# Nanobody interface with a Cellulomonas acyl carrier protein

The target is an acyl carrier protein from Cellulomonas.

Target sequence: MTAQDVTRHGPGTGPEEIRAVVLRYLARYVDDVAVLDRERLISDGWLDSLAAIGLVAHLERSFGLEVGDEDLELTNFDSLDAVTALVVRKLAG

Starting nanobody, numbered sequentially like the target: QVQLQESGGGLVQPGGSLRLSCAASGDFDSIDLVGWYRQAPGHQRELVAVKTSSVATGYTESVKGRFTISRDNARKMVYLQMNSLKPEDTAVYYCNAAEDGELFLGEEDFAYWGQGTQVTVSS

Folding the sequences together gives this model.
Amino acid sequence: MTAQDVTRHGPGTGPEEIRAVVLRYLARYVDDVAVLDRERLISDGWLDSLAAIGLVAHLERSFGLEVGDEDLELTNFDSLDAVTALVVRKLAG
Amino acid sequence: QVQLQESGGGLVQPGGSLRLSCAASGDFDSIDLVGWYRQAPGHQRELVAVKTSSVATGYTESVKGRFTISRDNARKMVYLQMNSLKPEDTAVYYCNAAEDGELFLGEEDFAYWGQGTQVTVSS
């Protein structure tokens, strides 16, 4: 609970906060969140590429970022960790 | 409120091309997602293509590499370029829009719909 005391940034853009936003969104679509850690979201059939575009729109709105053509690769969207890393990278730029 | 009106449908030979247009009126700037659904007789509607307000696009597998969705925010236009058309692409095509993104985009997630335009690919 005290993470806010040690890591202060603008409106909630630290890596753990970013991961939590992405996790909360994806968790709506699985029965067990452990799936998000061990399964490949697109490659293992949990998402198709159309569904991923809804995720992209959510990320752009939530974080005020733009997902570009260079970002639209399977490796960026095939796991919770990959999506989180993409967002971290986009906000750093 | 956003209102959508499609045009550009018609009859085309297999292997041909058509460009569907969708003119939006009202507050198009509030729209996060635009897309195209289609419905063939006796079939359920299916989402064909979807695009964010920026550059990201998605397509159902059967049209990948043949169809391209695009969006002109300044002119409030959405397009679907359809190349290498097949008889199985015959359907009524609907332009649609949503203010917010959802995973596994269902029909209920798109608040705004056009009236539809018929595309017929005859053998």
């Amino acid at each position: 609970m005290t993470a806010q005391d040690v890591t202060r940034h603008g409106p909630g853009t630290g890596p753990e906060e970013i991961r939590a936003v992405v996790l909360r969104y994806l968790a709506r679509y699985v029965d067990d969140v452990a799936v998000l850690d061990r399964e490949r979201l697109i490659s293992d059939g949990w998402l198709d590429s159309l569904a991923a575009i809804g995720l992209v729109a959510h990320l752009e709105r939530s974080f005020g970022l733009e997902v570009g053509d260079e970002d639209l690769e399977l490796t960026n969207f095939d796991s919770l960790d990959a999506v989180t890393a993409l967002v971290v990278r986009k906000l750093a730029g | 409120q956003v209102q959508l009106q499609e045009s550009g449908g018609g009859l085309v030979q297999p292997g041909g091309s058509l460009r569907l247009s969708c003119a939006a009126s009202g507050d198009f700037d509030s729209i996060d997602l635009v897309g195209w659904y289609r419905q063939a007789p006796g079939h359920q509607r299916e989402l064909v293509a979807v695009k964010t307000s920026s550059v990201a696009t998605g397509y159902t597998e059967s049209v990948k590499g043949r169809f391209t969705i695009s969006r002109d925010n300044a002119r409030k236009m959405v397009y679907l370029q359809m190349n290498s058309l097949k008889p199985e692409d015959t359907a009524v095509y609907y332009c649609n829009a949503a203010e917010d993104g959802e995973l596994f985009l269902g029909e209920e997630d798109f608040a705004y719909w056009g009236q539809g335009t018929q595309v017929t690919v005859s053998s």

All structures and effects on binding described here are computed predictions, not measurements.

## The CDR3 tip and the target's Tyr25 patch

Step 1 is E102Y/L103Q. The binder's Glu102 forms a salt bridge with target Arg28 and hydrogen-bonds to Tyr29, while its Leu103 meets target Tyr25, Tyr29 and Leu47. Predicted binding is essentially unchanged, so the start remains the running best. Tyr102 lies against target Tyr25, Arg28 and His58, perhaps compensating for Gln103, which finds no stable partner.

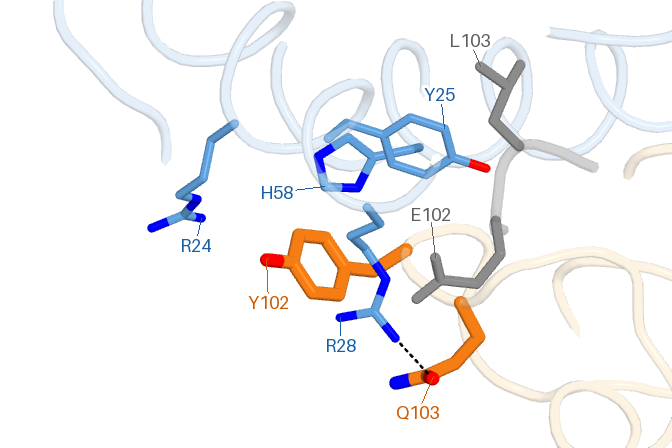
E102Y/L103Q near target Tyr25, Arg28 and His58, with the old binder laid onto the new pose (old side chains gray, new ones orange, target residues blue). Each close-up shows one of several predicted models, with close polar atoms joined by dashes; the discussion ignores those that don't recur across predictions.

Step 2, V50D/L103Y, changes Leu103 together with the binder's Val50, which rests on target Leu50 and Ile53. The modelled interface deteriorates sharply, and the binder cannot be placed reliably. Burying a charge against hydrophobic side chains is a plausible cause, though Tyr103 may contribute.

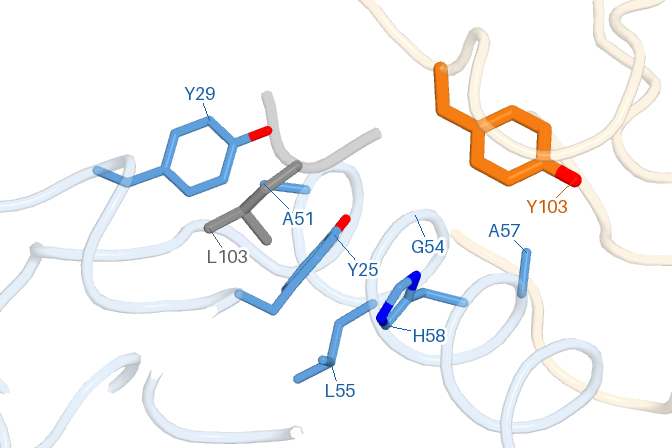
L103Y laid onto the earlier pose, near target Tyr25, Tyr29 and His58.

## CDR1, CDR2 and the target's Arg61 region

Step 3 makes S30H/D32N/D100E. The binder's Asp32 is salt-bridged to target Arg61, which Ser30 and Asp100 only graze. The predicted effect is negative. His30 has no lasting contact, and Asn32 and Glu100 merely brush Arg61, so the lost charge pair may matter.

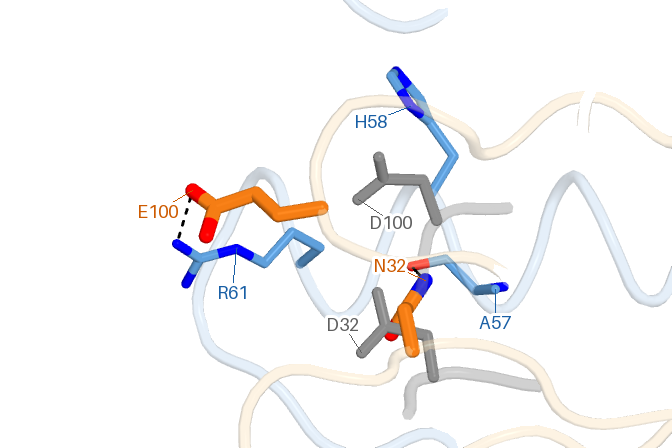
D32N/D100E beside target Ala57, His58 and Arg61.

In step 4, S53A/A56K/D100N, the binder's Ser53 starts without a steady partner, Ala56 sits lightly against target Ile53, Val56, Val67 and Leu72, and Asp100 skims Arg61. Predicted binding is greatly reduced. No dependable pose emerges, possibly because lysine suits Ala56's hydrophobic surroundings poorly.

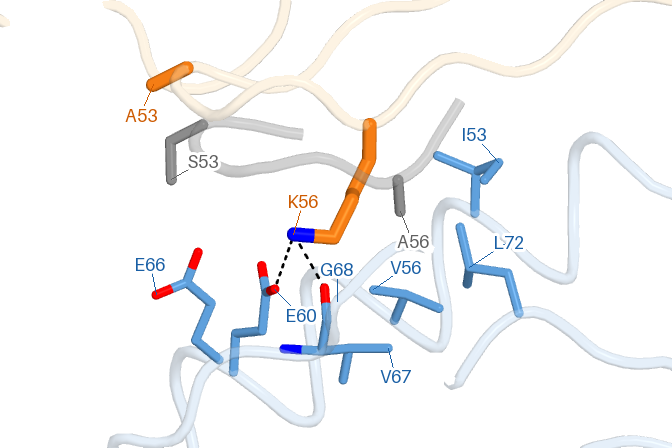
A56K/S53A with target Ile53, Val56, Val67 and Leu72.

Step 5, D32W/Y59N, replaces the bridging Asp32 and the binder's Tyr59, which grazes target Leu50. The modelled interface deteriorates. Trp32 leans on target Glu60 and Arg61, and Asn59 gains a backbone hydrogen bond with Ser49. These apparently cannot offset the lost salt bridges to Arg61 and Arg28.

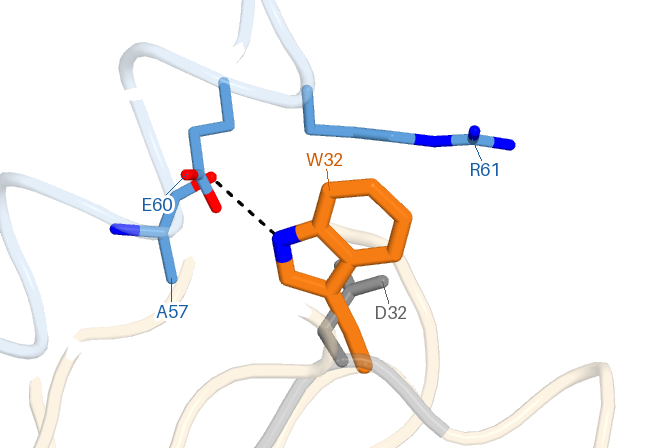
D32W beside target Ala57, Glu60 and Arg61.

Step 6 combines D32Y/V50L/G101Y, changing Asp32 at target Arg61, Val50 at target Leu50 and Ile53, and Gly101, which lightly touches target Tyr25, Gly54 and Ala57. Predicted binding stays about level. The pose shifts, with Tyr32 hydrogen-bonding to target Glu60, Tyr101 covering Ala57, His58 and Arg61, and the new leucine keeping valine's partners. The added aromatic contacts may balance the lost salt bridges.

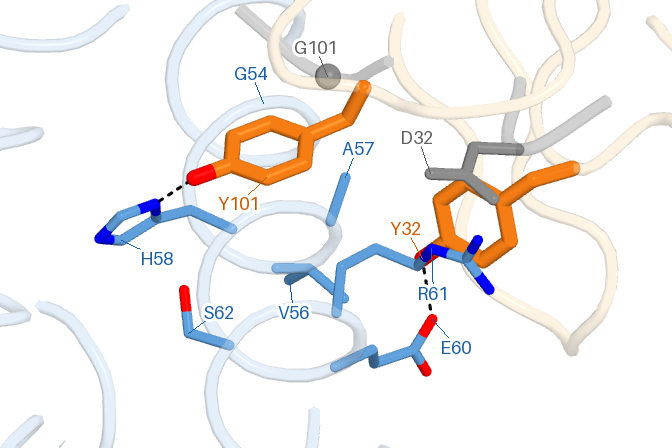
G101Y/D32Y along target Ala57, His58, Glu60 and Arg61.

Step 7 is S54G/V55S/E99L. The binder's Ser54 hydrogen-bonds to target Glu60 and contacts Glu66, Val55 rests on target Gly68, and Glu99 skims Arg61. Here the predicted effect is negative. The smaller CDR2 residues only brush the target and Leu99 holds no contact, suggesting a looser fit at the target's loop.

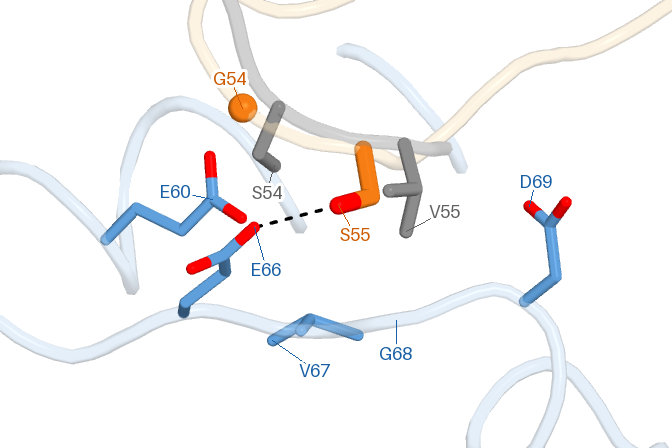
V55S/S54G facing target Glu60 and the Glu66–Asp69 loop.

## CDR2 and the base of CDR3

Step 8, V50I/D100E, enlarges the binder's Val50, against target Leu50 and Ile53, and Asp100, at the fringe of Arg61. Predicted binding is reduced and the pose becomes uncertain. Both mutations are conservative, and the contacts offer no explanation.

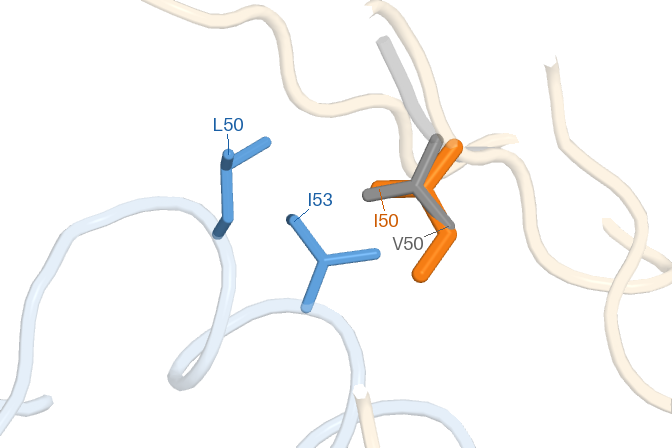
V50I with target Leu50 and Ile53.

Step 9 introduces V55N/E99W where the binder meets target Gly68 and grazes Arg61, respectively. The modelled interface deteriorates, leaving no trustworthy pose. As in step 7, position 55 turns polar while position 99 loses its charge, and either could be responsible.

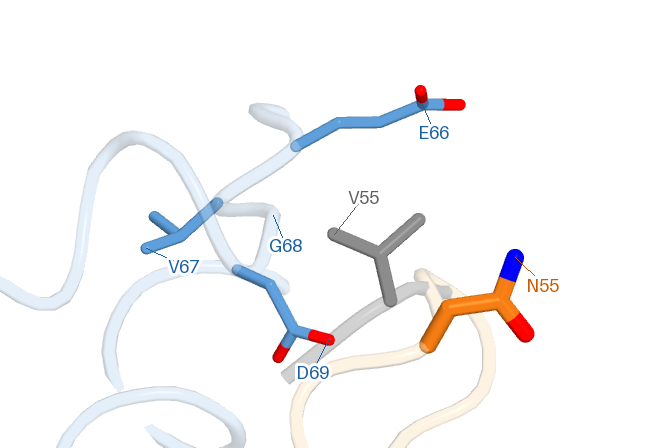
V55N with target Glu66, Val67, Gly68 and Asp69.

Step 10, E99M/G101L, alters the binder's Glu99, near target Arg61, and Gly101, near target Tyr25, Gly54 and Ala57. The predicted effect is strongly negative, with no settled placement of the binder. Leucine may crowd the helix, although tyrosine was accommodated here in step 6's shifted pose.

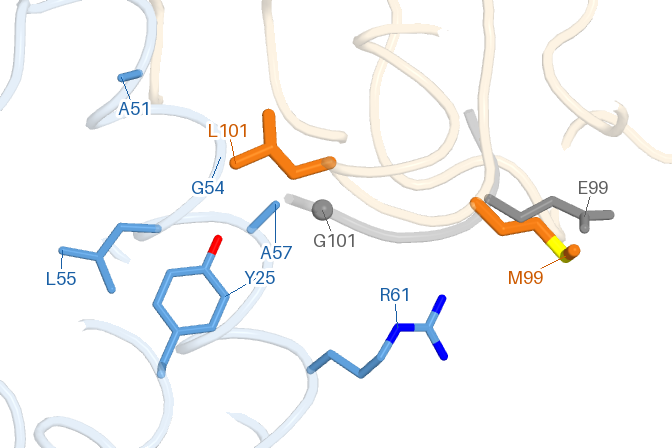
G101L/E99M laid onto the earlier pose, near target Tyr25, Gly54, Ala57 and Arg61.

## The target's Leu50 patch and the CDR3 loop

Step 11 is G58I/L103I. The binder's Gly58 hardly reaches target Leu50 and Ile53, while Leu103 contacts target Tyr25, Tyr29 and Leu47 and makes backbone hydrogen bonds with the tyrosines. Predicted binding is improved, and this becomes the running best. Ile58 covers target Ser49, Leu50 and Ile53, and Ile103 settles against Tyr25 and Arg28. Filling out the hydrophobic patch probably helps, but neither mutation is tested alone.

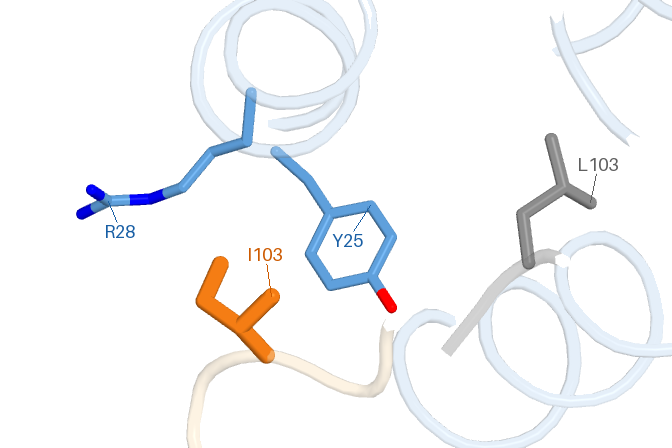
L103I by target Tyr25 and Arg28, with the old binder laid onto the new pose.

Step 12 applies D100K/G101Q to the new running best, where Asp100 forms a salt bridge and Gly101 a backbone hydrogen bond with target Arg61. The modelled interface deteriorates markedly. Lys100 still touches Arg61 but presumably repels it, and Gln101 keeps no regular contact.

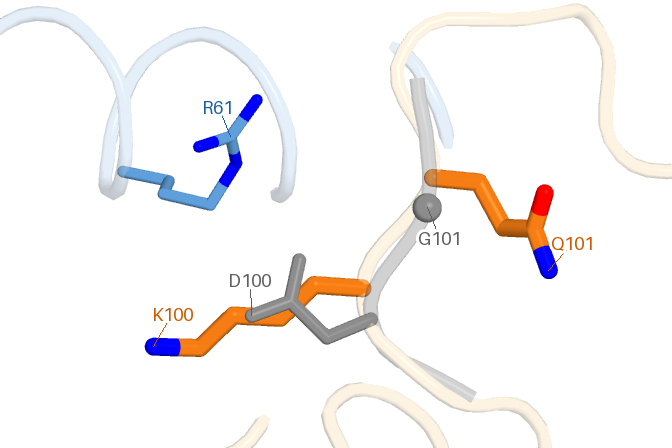
D100K/G101Q beside target Arg61.

Step 13, I103W/G106W, replaces the binder's Ile103, on target Tyr25 and Arg28, and Gly106, which skims target Leu50. The predicted effect is negative. Trp103 keeps the same partners, Trp106 makes only glancing contact, and Ile58 loses target Leu50. The added bulk may disturb the fit.

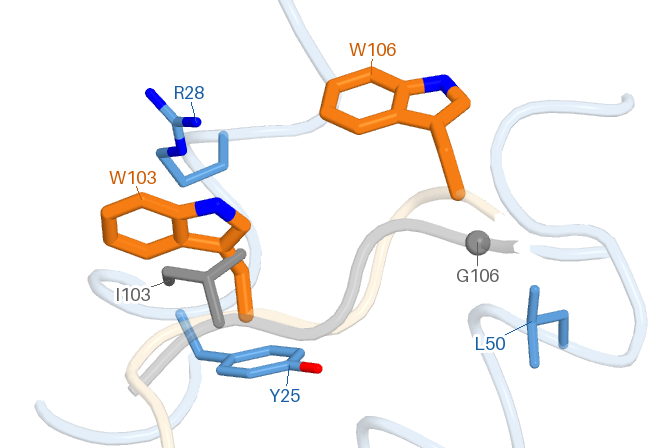
I103W/G106W with target Tyr25, Arg28 and Leu50.

Step 14 makes D32T/L33I/L105F. The binder's Asp32 pairs with target Arg61, Leu33 contacts Ala57, and Leu105 lies against Tyr29. Predicted binding falls steeply. Ile33 reaches target Ile53 as well, but Thr32 touches Arg61 without a salt bridge and Phe105 only brushes Tyr29 and Leu50. The binder's Phe104 also loses backbone hydrogen bonds with the target's tyrosines, so both loops probably suffer.

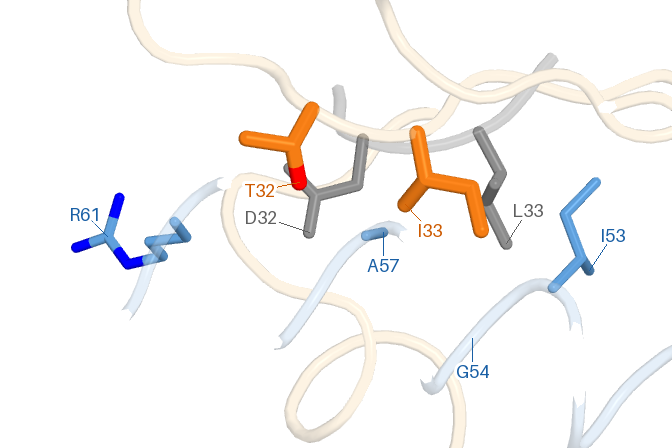
L33I/D32T near target Ile53, Gly54, Ala57 and Arg61.

## The target's Glu66 loop and the CDR3 contacts

Step 15 is S54Y/D100Y/L105V. The binder's Ser54 engages target Glu60 and Glu66, Asp100 is salt-bridged to Arg61, and Leu105 contacts Tyr29. The modelled interface improves, making this the running best. Tyr54 spreads across target Glu66, Val67 and Gly68, Tyr100 lies against Arg61, and Val105 makes only light contact. The binder's Asp29 gains a backbone hydrogen bond with Arg61. Broad aromatic contact may outweigh the lost polar bonds, though the credit cannot be divided.

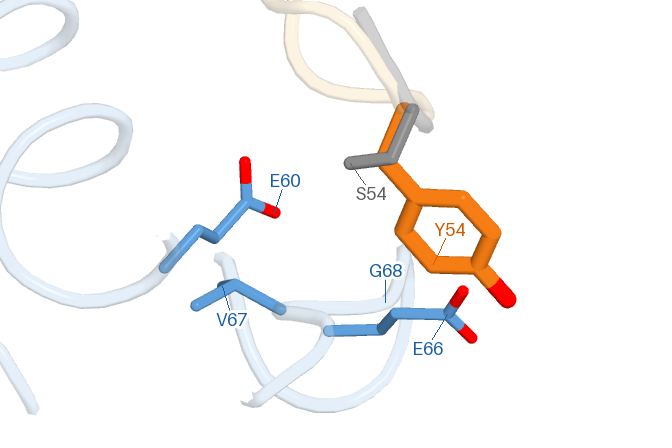
S54Y with target Glu60, Glu66, Val67 and Gly68.

Step 16, A56G/I103V, trims the binder's Ala56, now against target Ile53 and Leu72, and Ile103, against target Tyr25, Arg28 and Tyr29. Predicted binding is much reduced, and no convincing pose remains. Each mutation removes a methyl group from a contact, and glycine may also loosen CDR2.

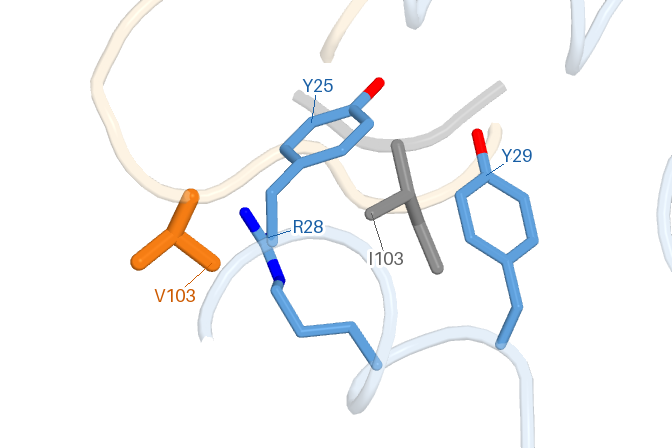
I103V laid onto the earlier pose, beside target Tyr25, Arg28 and Tyr29.

Step 17, Y54G/I103L, removes the binder's ring from target Glu66, Val67 and Gly68 and reshapes its side chain at target Tyr25, Arg28 and Tyr29. The predicted effect is negative. The glycine only grazes target Glu60, Leu103 misses Tyr29, and the binder's Asp29 loses its bond with Arg61. Reduced coverage at both sites is the likely reason.

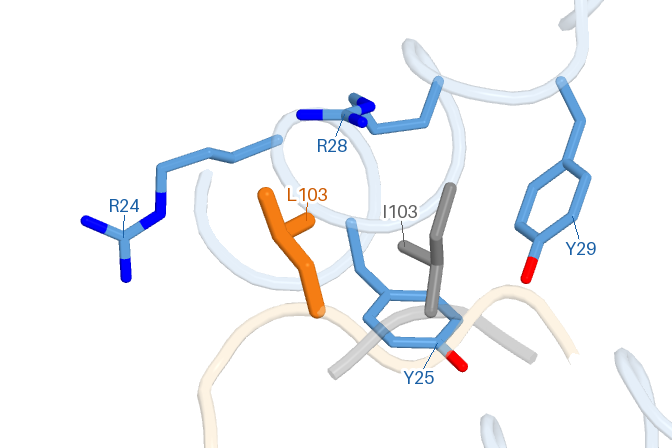
I103L near target Arg24, Tyr25, Arg28 and Tyr29.

## The whole interface

The overall best design comes from step 15 and carries S54Y/G58I/D100Y/L103I/L105V. Its interface is confidently modelled, and its predicted binding is greatly improved over the start.

Final sequence: QVQLQESGGGLVQPGGSLRLSCAASGDFDSIDLVGWYRQAPGHQRELVAVKTSYVATIYTESVKGRFTISRDNARKMVYLQMNSLKPEDTAVYYCNAAEYGEIFVGEEDFAYWGQGTQVTVSS

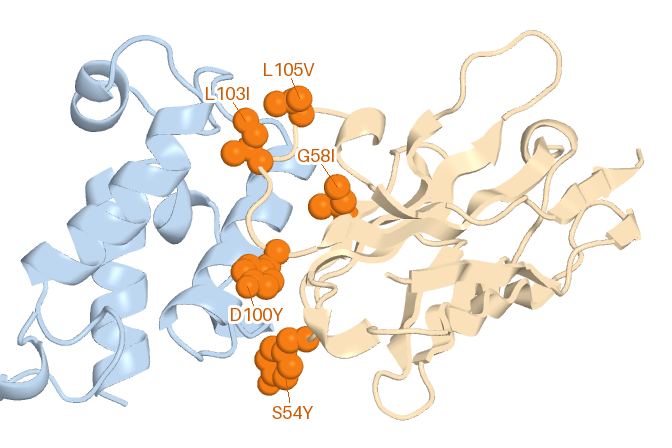
The final complex, with the target pale blue, the binder pale orange and side chains that differ from the start as orange spheres.

The predictions favor hydrophobic coverage of the target's Leu50, Ile53 and Ala57 face, supplied by the binder's Leu33, Leu47, Val50, Thr52, Ile58, Phe104 and Phe110. Along the target's Glu66–Leu72 stretch, they favor an aromatic residue at binder position 54, valine at 55 and alanine at 56. Target Arg61 is best served by the binder's Asp32 salt bridge with Tyr100 alongside. The target's Tyr25, Arg28 and Tyr29 patch suits Ile103, surrounded by backbone hydrogen bonds from Gly101, Glu102 and Phe104.

The predictions disfavor charge at binder positions 50 and 56, lysine next to target Arg61, shrinking the CDR2 contact residues, and large aromatics at 103. No variant that replaces Asp32, Glu99 or Gly101 improves predicted binding. Because every step changes several residues, these preferences are inferred from combinations.